User: The target is large ribosomal subunit protein uL22c.

Target sequence: MIKKNPDEVYALGQHIRMSAHKARRVIDQIRGRSYQETLMILELMPYRACYPIFKLVYSAAANARHNRGLNEANLVISKAEVNEGTTVKRLKPRARGRSYLIKRPTCHITIVLKDRSLSTK

Starting minibinder: MGRETARRLMYSFLETVRENGSPEDLAEVERIIRKFERVSDEDYRPVAQEMLPYLRRFEARQAQ

Structure prediction before any mutation:
Amino acid sequence: MIKKNPDEVYALGQHIRMSAHKARRVIDQIRGRSYQETLMILELMPYRACYPIFKLVYSAAANARHNRGLNEANLVISKAEVNEGTTVKRLKPRARGRSYLIKRPTCHITIVLKDRSLSTK
Amino acid sequence: MGRETARRLMYSFLETVRENGSPEDLAEVERIIRKFERVSDEDYRPVAQEMLPYLRRFEARQAQ
């Protein structure tokens, strides 16, 4: 069980249309890094998975600044997790009325930003 | 994502260095940003990448 602290900002990205494996490749690169370094890494990496993660991190930091007055220079990615979501199934039509099944994986991404100036942890 | 995003990130870091950095830190960041603004839209990524090692070193010093 994870206890929420007042100096932490949580962001949850639900039903992101990518596999958990692909999301973890990106998430492993940013875990533990500062907010500013994280966004630069995500901007410069050539993976499609970076965009939803970038938006999630950016939005969480904007909320931290707006709602709690936290300086983004002091924010770090204290937690980053990817959980498998449901697999979205689609029928792709073919000739003669036939269809076949396409499976599209999804995942859920949890990002926690922590203000390192308010904590020694 | 693109050059405008990278520009915003670099200028956000410049503000951090203005508040918390030494004159040497500031000069280095400003130099990289001037180089970034001179290059074409096709060449900005390598210049933006120059900021990453510096950002890591600067933040490591601030965490002490």
């Amino acid at each position: 069980m994870i206890k929420k602290n007042p100096d932490e900002v949580y962001a949850l990205g639900q039903h992101i249309r990518m596999s958990a494996h692909k999301a973890r490749r990106v998430i492993d690169q940013i875990r533990g890094r500062s907010y500013q370094e994280t966004l630069m890494i995500l901007e410069l990496m050539p993976y499609r998975a970076c965009y939803p993660i970038f938006k999630l991190v950016y939005s969480a930091a904007a909320n931290a600044r707006h709602n709690r007055g936290l300086n983004e220079a002091n924010l770090v990615i204290s937690k980053a997790e990817v959980n498998e979501g449901t697999t979205v199934k689609r029928l792709k039509p073919r000739a003669r009325g036939r269809s076949y099944l396409i499976k599209r994986p999804t995942c859920h991404i949890t990002i926690v930003l922590k203000d390192r100036s308010l904590s020694t942890k | 994502m693109g050059r405008e995003t990278a520009r915003r990130l670099m200028y956000s870091f410049l503000e951090t260095v203005r508040e918390n950095g030494s004159p040497e830190d500031l000069a280095e960041v400003e130099r990289i940003i001037r180089k970034f603004e001179r290059v074409s839209d096709e060449d900005y990524r390598p210049v933006a990448q120059e900021m990453l090692p510096y950002l890591r070193r600067f933040e490591a010093r601030q965490a002490q």

All structures and binding effects here are computed, not measured.

The first step makes the binder edits Phe13Val and Ala48Lys. Phe13 only grazes target Gln36, and Ala48 grazes target Met40 and Leu44. Would the pair tighten or loosen the grip on the target?

Reply: Loosen it greatly, the predictions say. The variant has no reliable placement, so its contacts are unknown. Lysine may be unwelcome beside the target's nonpolar Met40 and Leu44, but either edit could be responsible. The start remains the parent sequence, the design on which the next edits are made.

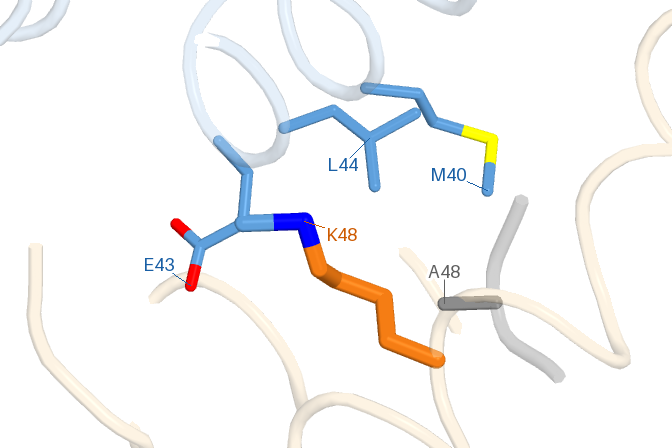
Ala48Lys near target Met40, Glu43 and Leu44, with the old side chain gray, the new one orange and target residues blue. Dashes in these pictures mark polar contacts in a single prediction; the discussion ignores those that don't recur across predictions.

User: Binder Glu19 brushes target Asn71. Characterise the binding outcome of Glu19Ser.

Reply: Predicted binding is essentially unchanged. Serine makes no lasting target contact, which suggests the glutamate's light touch adds little here. The edit is not kept.

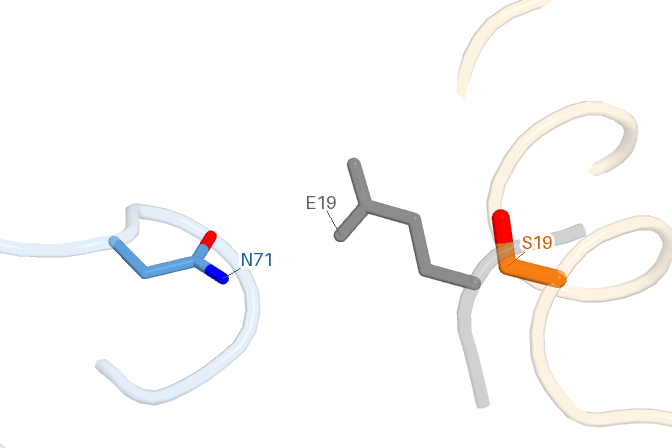
Glu19Ser beside target Asn71.

User: Binder Ala48 lies just within reach of target Met40 and Leu44. Is binding gained or reduced with Ala48Gly?

Reply: Gained, in the model. Glycine itself only skims target Leu44, but binder Met51 now rests on target Met40, binder Arg56 leans on target Arg33, and binder Gln49 hydrogen-bonds to the backbone of target Leu44. Removing a methyl group may let the binder's third helix settle more snugly. Gly48 enters the parent sequence.

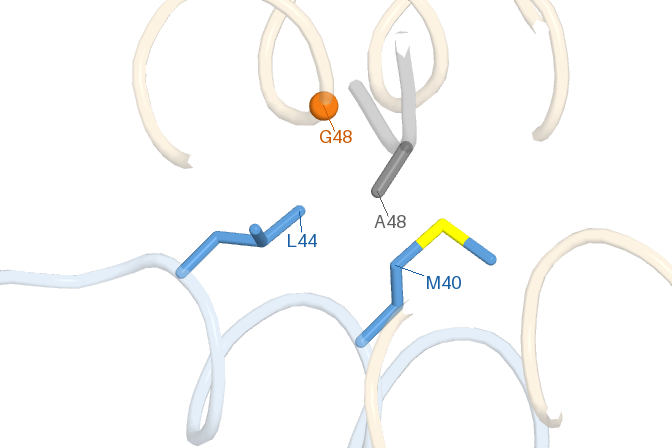
Ala48Gly with target Met40 and Leu44.

User: Binder Met1 lies against target Glu43, Tyr51 and Phe54, binder Phe13 grazes target Gln36, and binder Leu52 sits on target Met40, Ile41 and Leu44. What verdict would you give Met1Val, Phe13Leu and Leu52Pro together?

Reply: Unfavourable; expected binding goes down. Leu13 reaches target Met40, but Pro52 loses it and Val1 holds no stable contact. The hydrogen bonds from the side chain of binder Ser12 to target Gln36 and from binder Tyr44 to target Glu43 also go. Proline may distort the third helix while covering less nonpolar surface, though its effect is not isolated. The parent sequence stands.

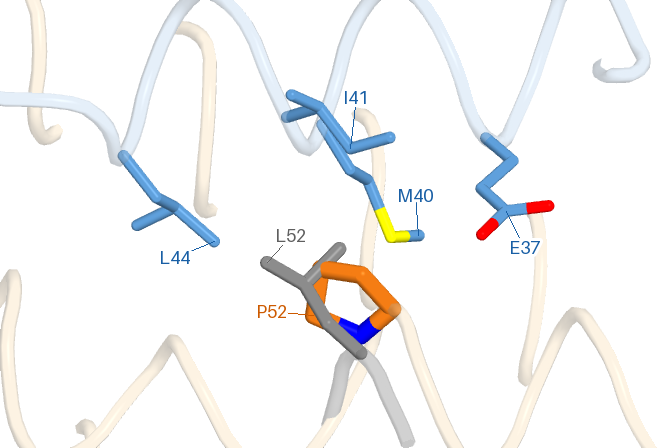
Leu52Pro facing target Glu37, Met40, Ile41 and Leu44.

User: Neither Glu4 nor Arg57 of the binder stays in touch with the target. Would Glu4Ala with Arg57Glu tighten or loosen the grip?

Reply: Tighten it, by prediction. The new residues do not engage the target either, so contacts do not explain the gain. An effect within the binder, such as alanine's preference for helices, is possible. Both edits are carried forward.

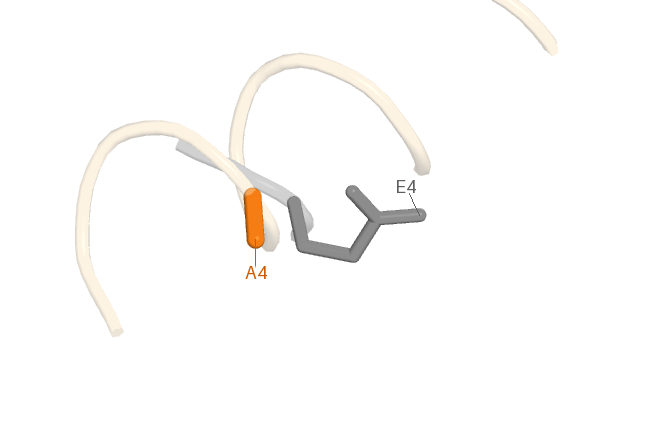
Glu4Ala, with no target residue near enough to show.

User: Binder Gln49 rests on target Leu44 and hydrogen-bonds to its backbone, while binder Leu55 lies against target Glu37 and Met40. Characterise the outcome of Gln49Trp with Leu55Tyr.

Reply: About the same modelled binding. Trp49 covers target Leu44 and Met45 without the hydrogen bond, and Tyr55 adds target Gln36. Against target Met40, binder Met10 takes over from binder Met51. Gains and losses plausibly cancel, and neither edit is retained.

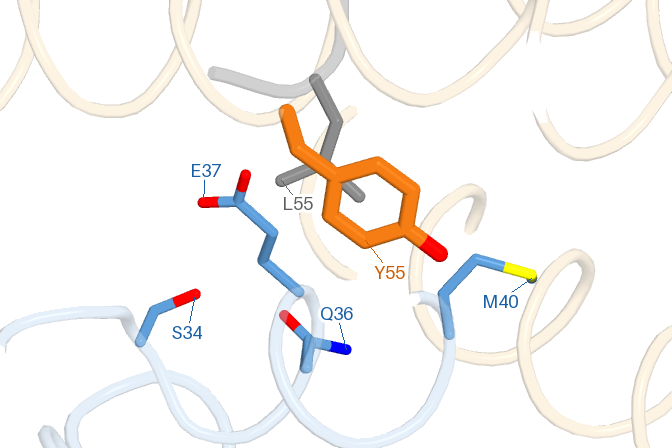
Leu55Tyr among target Ser34, Gln36, Glu37 and Met40.

User: Binder Met1 now only brushes target Glu43, binder Ala6 skims target Glu43 and Leu44, and binder Asn20 has no regular partner. Is binding gained or reduced with Met1Gly, Ala6Leu and Asn20Gln?

Reply: Gained, as computed. Gly1 still brushes target Glu43, Leu6 extends lightly to target Met40, and Gln20 just reaches target Ala73 and Asn74. Binder Thr16 and Leu55 settle onto target Ala73 and Gln36 respectively, although binder Gln49 loses its hydrogen bond. The longer side chains may broaden the first helix's footprint, but no single edit can take the credit. All three join the parent sequence.

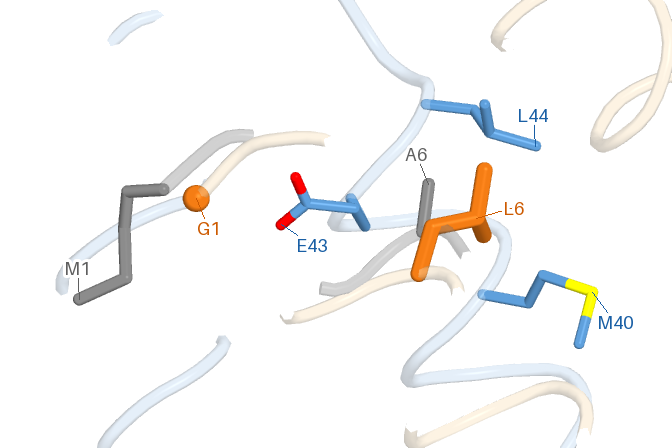
Met1Gly and Ala6Leu near target Met40, Glu43 and Leu44.

User: Binder Ser22 sits in a loop, without persistent target contact. What verdict would you give Ser22Thr?

Reply: Strongly unfavourable; predicted binding falls, and no dependable bound arrangement emerges. The contacts offer no explanation. Perhaps branched threonine disturbs the loop that follows the first helix. Serine stays.

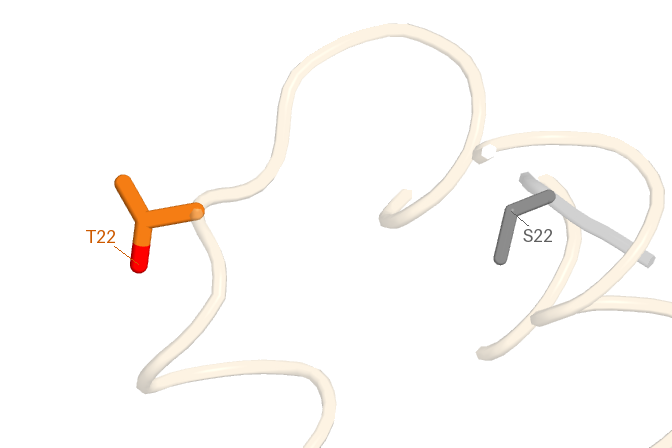
Ser22Thr laid onto the parent's pose, with no target residue close enough to draw.

User: Binder Arg45 hydrogen-bonds to the backbone of target Glu43 and leans on target Leu44. Binder Leu55 covers target Gln36, Glu37 and Met40. Would Arg45Pro with Leu55Phe tighten or loosen the grip?

Reply: Loosen it considerably, in the model. Phe55 keeps leucine's partners, but Pro45 loses the hydrogen bond and hardly reaches target Leu44. Binder Thr16 also lets go of target Gln36 and Ala73. Proline, unable to donate a hydrogen bond, seems the likelier cause, though the edits come together. Both are dropped.

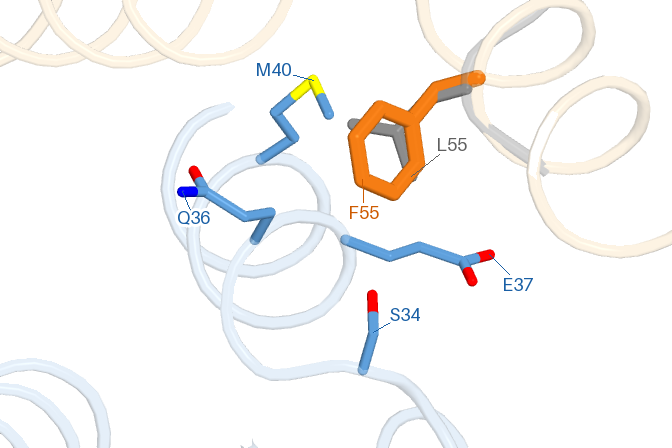
Leu55Phe with target Ser34, Gln36, Glu37 and Met40.

User: Binder Glu19 grazes target Asn71, binder Gln20 grazes target Ala73 and Asn74, and binder Leu52 covers target Met40, Ile41 and Leu44. Characterise the outcome of Glu19Lys, Gln20Met and Leu52Phe.

Reply: Severely impaired binding is predicted. Lys19 has no steady partner, and Met20 only brushes target Asn74. Phe52 adds target Glu37, yet binder Gln49 and Leu55 come off target Leu44 and Gln36 respectively. The ring may prop its neighbours away, though the other edits could contribute. None is kept.

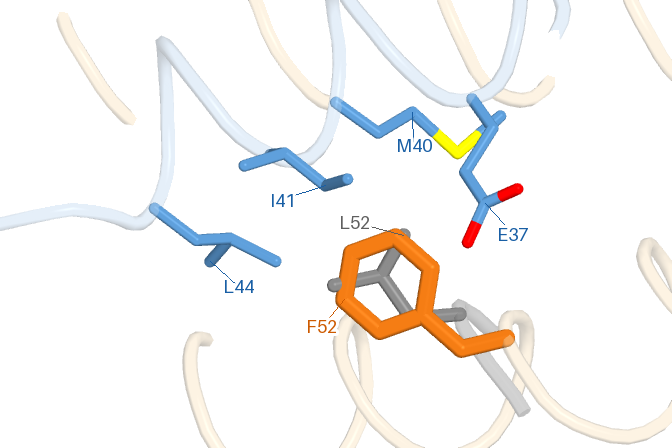
Leu52Phe against target Glu37, Met40, Ile41 and Leu44.

User: Binder Arg56 forms a salt bridge with target Glu37, close to the like charge of target Arg33. Binder Phe13 skims target Gln36, and binder Leu52 covers the same nonpolar patch. Is binding gained or reduced with Phe13Ser, Leu52Val and Arg56Glu?

Reply: Much reduced, by prediction. Ser13 grazes target Gln36 and Met40, Val52 falls short of target Leu44, and Glu56 pairs with target Arg33 but sits near negative target Glu37. Binder Leu55 loses some packing, and binder Glu59 its hydrogen bond to target Ser34. Thinner nonpolar cover and crowded negative charges may both hurt. The parent sequence is unchanged.

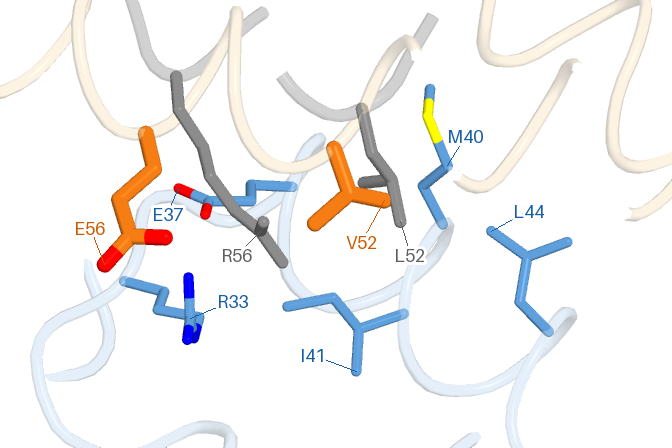
Leu52Val and Arg56Glu with target Arg33, Glu37, Met40, Ile41 and Leu44.

User: Binder Thr5 rests on target Glu43 and Phe54, while binder Gly48 skims target Leu44 beside the patch under binder Leu52. What verdict would you give Thr5Asn, Gly48Val and Leu52Phe?

Reply: Unfavourable; computed binding goes down. Asn5 hydrogen-bonds to target Glu43 but leaves target Phe54, Val48 presses on target Leu44, and Phe52 again adds target Glu37. Meanwhile binder Arg45 loses its hydrogen bond, and binder Met51 and Leu55 lose packing. Extra bulk may lift the third helix, which would fit the earlier benefit of glycine. These edits are discarded.

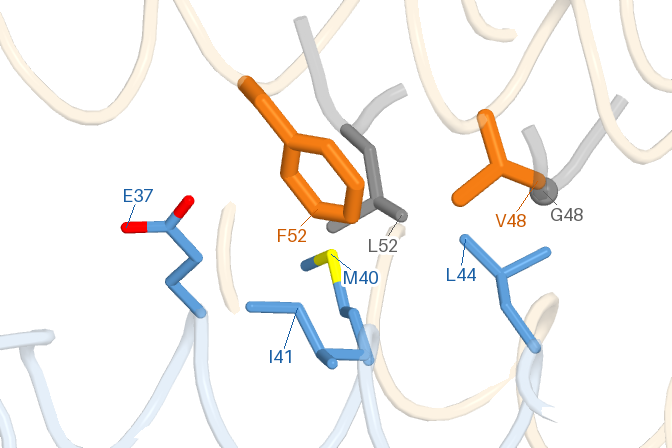
Leu52Phe and Gly48Val facing target Glu37, Met40, Ile41 and Leu44.

User: Binder Leu9 nestles against target Leu39 and Met40, binder Met10 brushes that methionine, and binder Arg56 pairs with target Glu37. Would Leu9His, Met10Glu and Arg56Asn tighten or loosen the grip?

Reply: Loosen it sharply, according to the model, which finds no convincing placement. Polar side chains probably suit this greasy surface poorly, and asparagine cannot form a salt bridge, but the effects cannot be separated. The parent sequence stands.

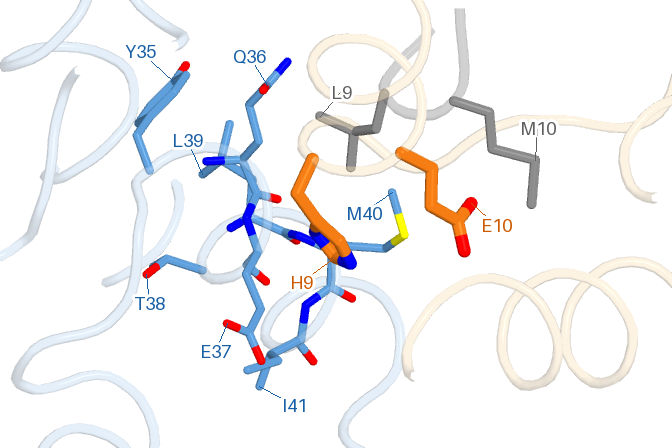
Leu9His and Met10Glu laid onto the parent's pose, beside target residues Tyr35 through Ile41.

User: Binder Ser12 hydrogen-bonds to target Gln36 through backbone and side chain. Binder Glu59 bonds to target Ser34, near negative target Glu37. Characterise the outcome of Ser12Arg with Glu59Asn.

Reply: Little change in expected binding. Arg12 keeps the backbone bond and trades the other for a salt bridge with target Glu72, while approaching positive target Arg65. Asn59 holds target Ser34, and binder Gln20 bonds to target Asn74, but binder Leu55 leaves target Gln36. The trades appear to balance, so neither edit is adopted.

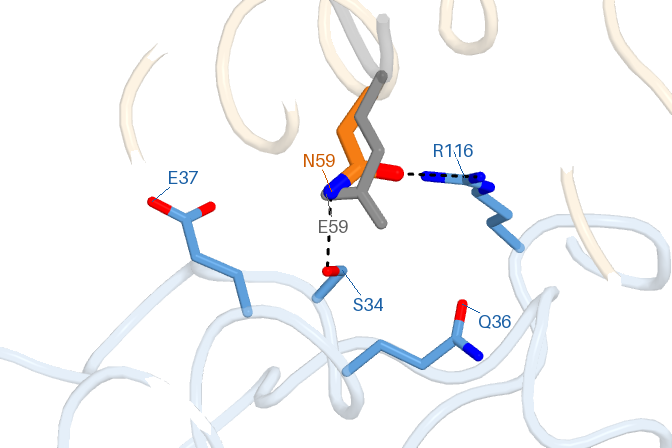
Glu59Asn near target Ser34, Gln36, Glu37 and Arg116.

User: Binder Ser12 therefore still bonds to target Gln36, while binder Pro53 has no lasting target contact. Is binding gained or reduced with Ser12Arg and Pro53Ala?

Reply: Greatly reduced in the prediction, with no trustworthy structure for the complex. Since Arg12 is tolerated in the previous step, suspicion falls on Pro53Ala or the combination. The proline may shape the third helix in a way the interface needs. Neither edit is kept.

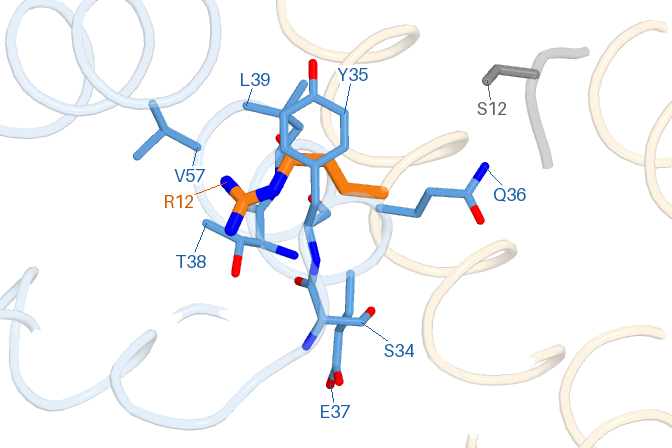
Ser12Arg laid onto the parent's pose, with target Ser34 through Leu39 and Val57.

User: Binder Thr16 hydrogen-bonds to target Gln36 and touches target Ala73. Binder Arg45 bonds to the backbone of target Glu43 and, like binder Gln49, rests on target Leu44. What verdict would you give Thr16Glu, Arg45Tyr and Gln49Ile?

Reply: Very unfavourable; modelled binding drops, and the placement is too uncertain to read contacts from. Replacing hydrogen-bonding residues on both contacting helices may remove too much support at once. The parent sequence stays.

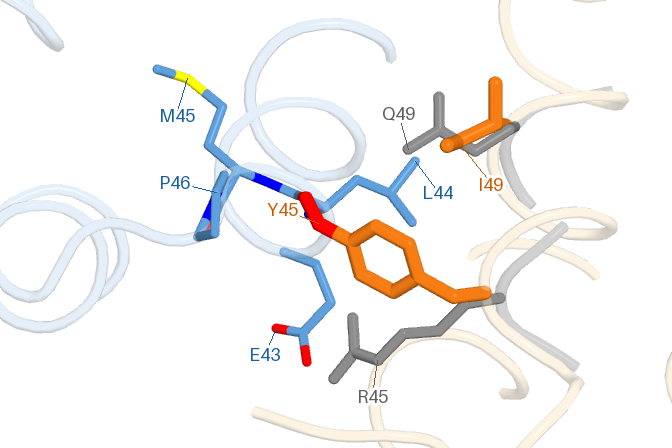
Arg45Tyr and Gln49Ile beside target Glu43, Leu44, Met45 and Pro46.

User: Binder Glu19 brushes target Asn71, binder Arg56 pairs with target Glu37, and binder Glu59 bonds to target Ser34. Would Glu19Ala, Arg56Gln and Glu59Asp tighten or loosen the grip?

Reply: Neither, likely; predicted binding is level. Ala19 loses touch, and Gln56 replaces the salt bridge with a hydrogen bond to target Glu37. Asp59 keeps target Ser34 and gains a salt bridge with target Arg116, perhaps offsetting that loss. The edits are not carried forward.

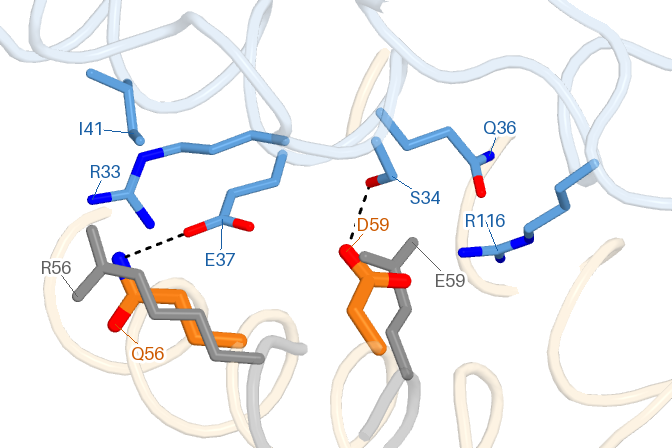
Glu59Asp and Arg56Gln with target Arg33, Ser34, Glu37 and Arg116.

User: Binder Ser12 and Glu59 bond to target Gln36 and Ser34 respectively, and binder Pro46 has no stable target partner. Characterise the outcome of Ser12Arg, Pro46Ala and Glu59Asp.

Reply: Improved binding, as computed. Arg12 forms a salt bridge with target Glu72 and retains its backbone bond to target Gln36. Asp59 pairs with target Arg116 while holding target Ser34. Binder Leu6 settles on target Met40, and binder Gln20 bonds to target Asn74. Ala46 makes no steady contact but may stabilise its helix. Neither charged edit brings a gain in its earlier company, so the benefit may lie in their combination or in Ala46. All three enter the parent sequence.

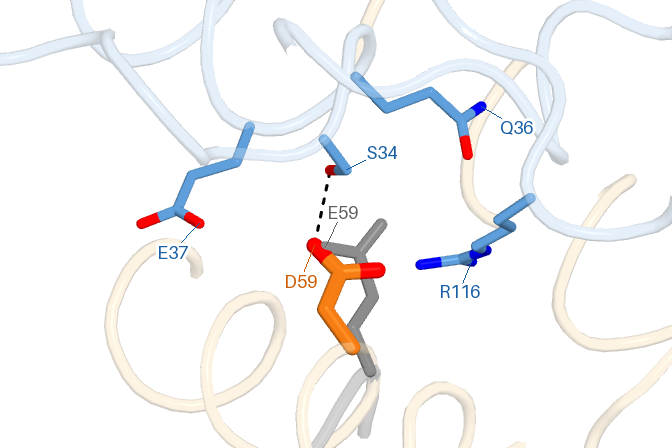
Glu59Asp among target Ser34, Gln36, Glu37 and Arg116.

User: Binder Thr5 lies on target Glu43 and Phe54, binder Phe13 grazes target Gln36, and binder Thr16 bonds to that glutamine and touches target Ala73. Is binding gained or reduced with Thr5Asn, Phe13Leu and Thr16His?

Reply: Reduced by a wide margin, the model indicates. Asn5 bonds to target Glu43 but loses target Phe54, and Leu13 drops out of contact. His16 keeps threonine's partners and presses on target Gln36, while binder Arg12 loses its backbone bond there. Crowding around that glutamine is one possible cause. The edits are not kept.

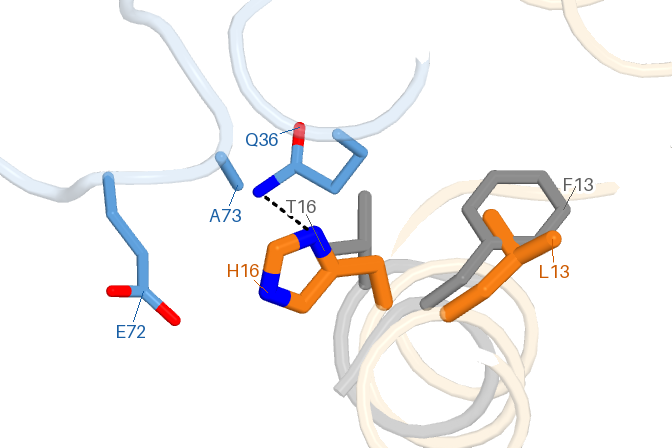
Thr16His and Phe13Leu near target Gln36, Glu72 and Ala73.

User: Which design comes out best overall?

Reply: The one carrying Met1Gly, Glu4Ala, Ala6Leu, Ser12Arg, Asn20Gln, Pro46Ala, Ala48Gly, Arg57Glu and Glu59Asp. It is predicted to bind far better than the start, with a confidently modelled interface.

Final sequence: GGRATLRRLMYRFLETVREQGSPEDLAEVERIIRKFERVSDEDYRAVGQEMLPYLREFDARQAQ

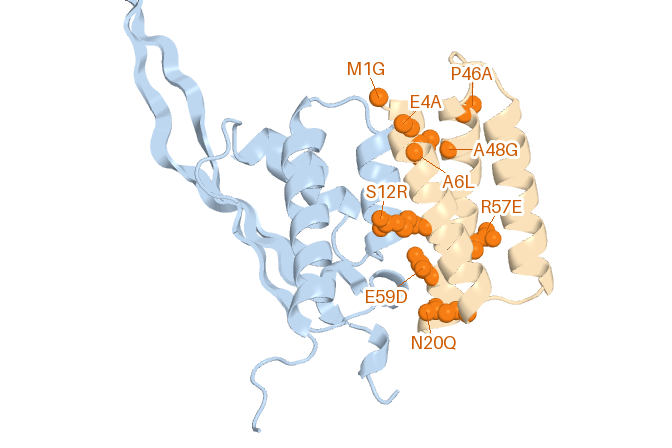
The whole final complex, with the target pale blue, the binder pale orange and side chains that differ from the start as orange spheres.

User: What does this target want from a binder?

Reply: The predictions favour medium-sized nonpolar side chains over target Leu39, Met40, Ile41 and Leu44, supplied by binder Leu6, Leu9, Met51, Leu52 and Leu55, with glycine at binder position 48 apparently leaving room for a close fit. Binder Thr5 extends the packing to target Glu43 and Phe54.

Around that core they favour matched polar partners. Binder Thr16 and the backbone of binder Arg12 hydrogen-bond to target Gln36, binder Arg45 to the backbone of target Glu43, binder Gln20 to target Asn74, and binder Asp59 to target Ser34. Binder Arg12, Arg56 and Asp59 form salt bridges with target Glu72, Glu37 and Arg116 respectively.

They disfavour threonine at binder position 22, despite serine's lack of target contact there. On the less certain evidence of combined edits, they also argue against replacing binder Phe13, Thr16, Arg45, Leu52 or Pro53, against asparagine at position 5, against polar residues at 9 and 10, and against bulk at 48.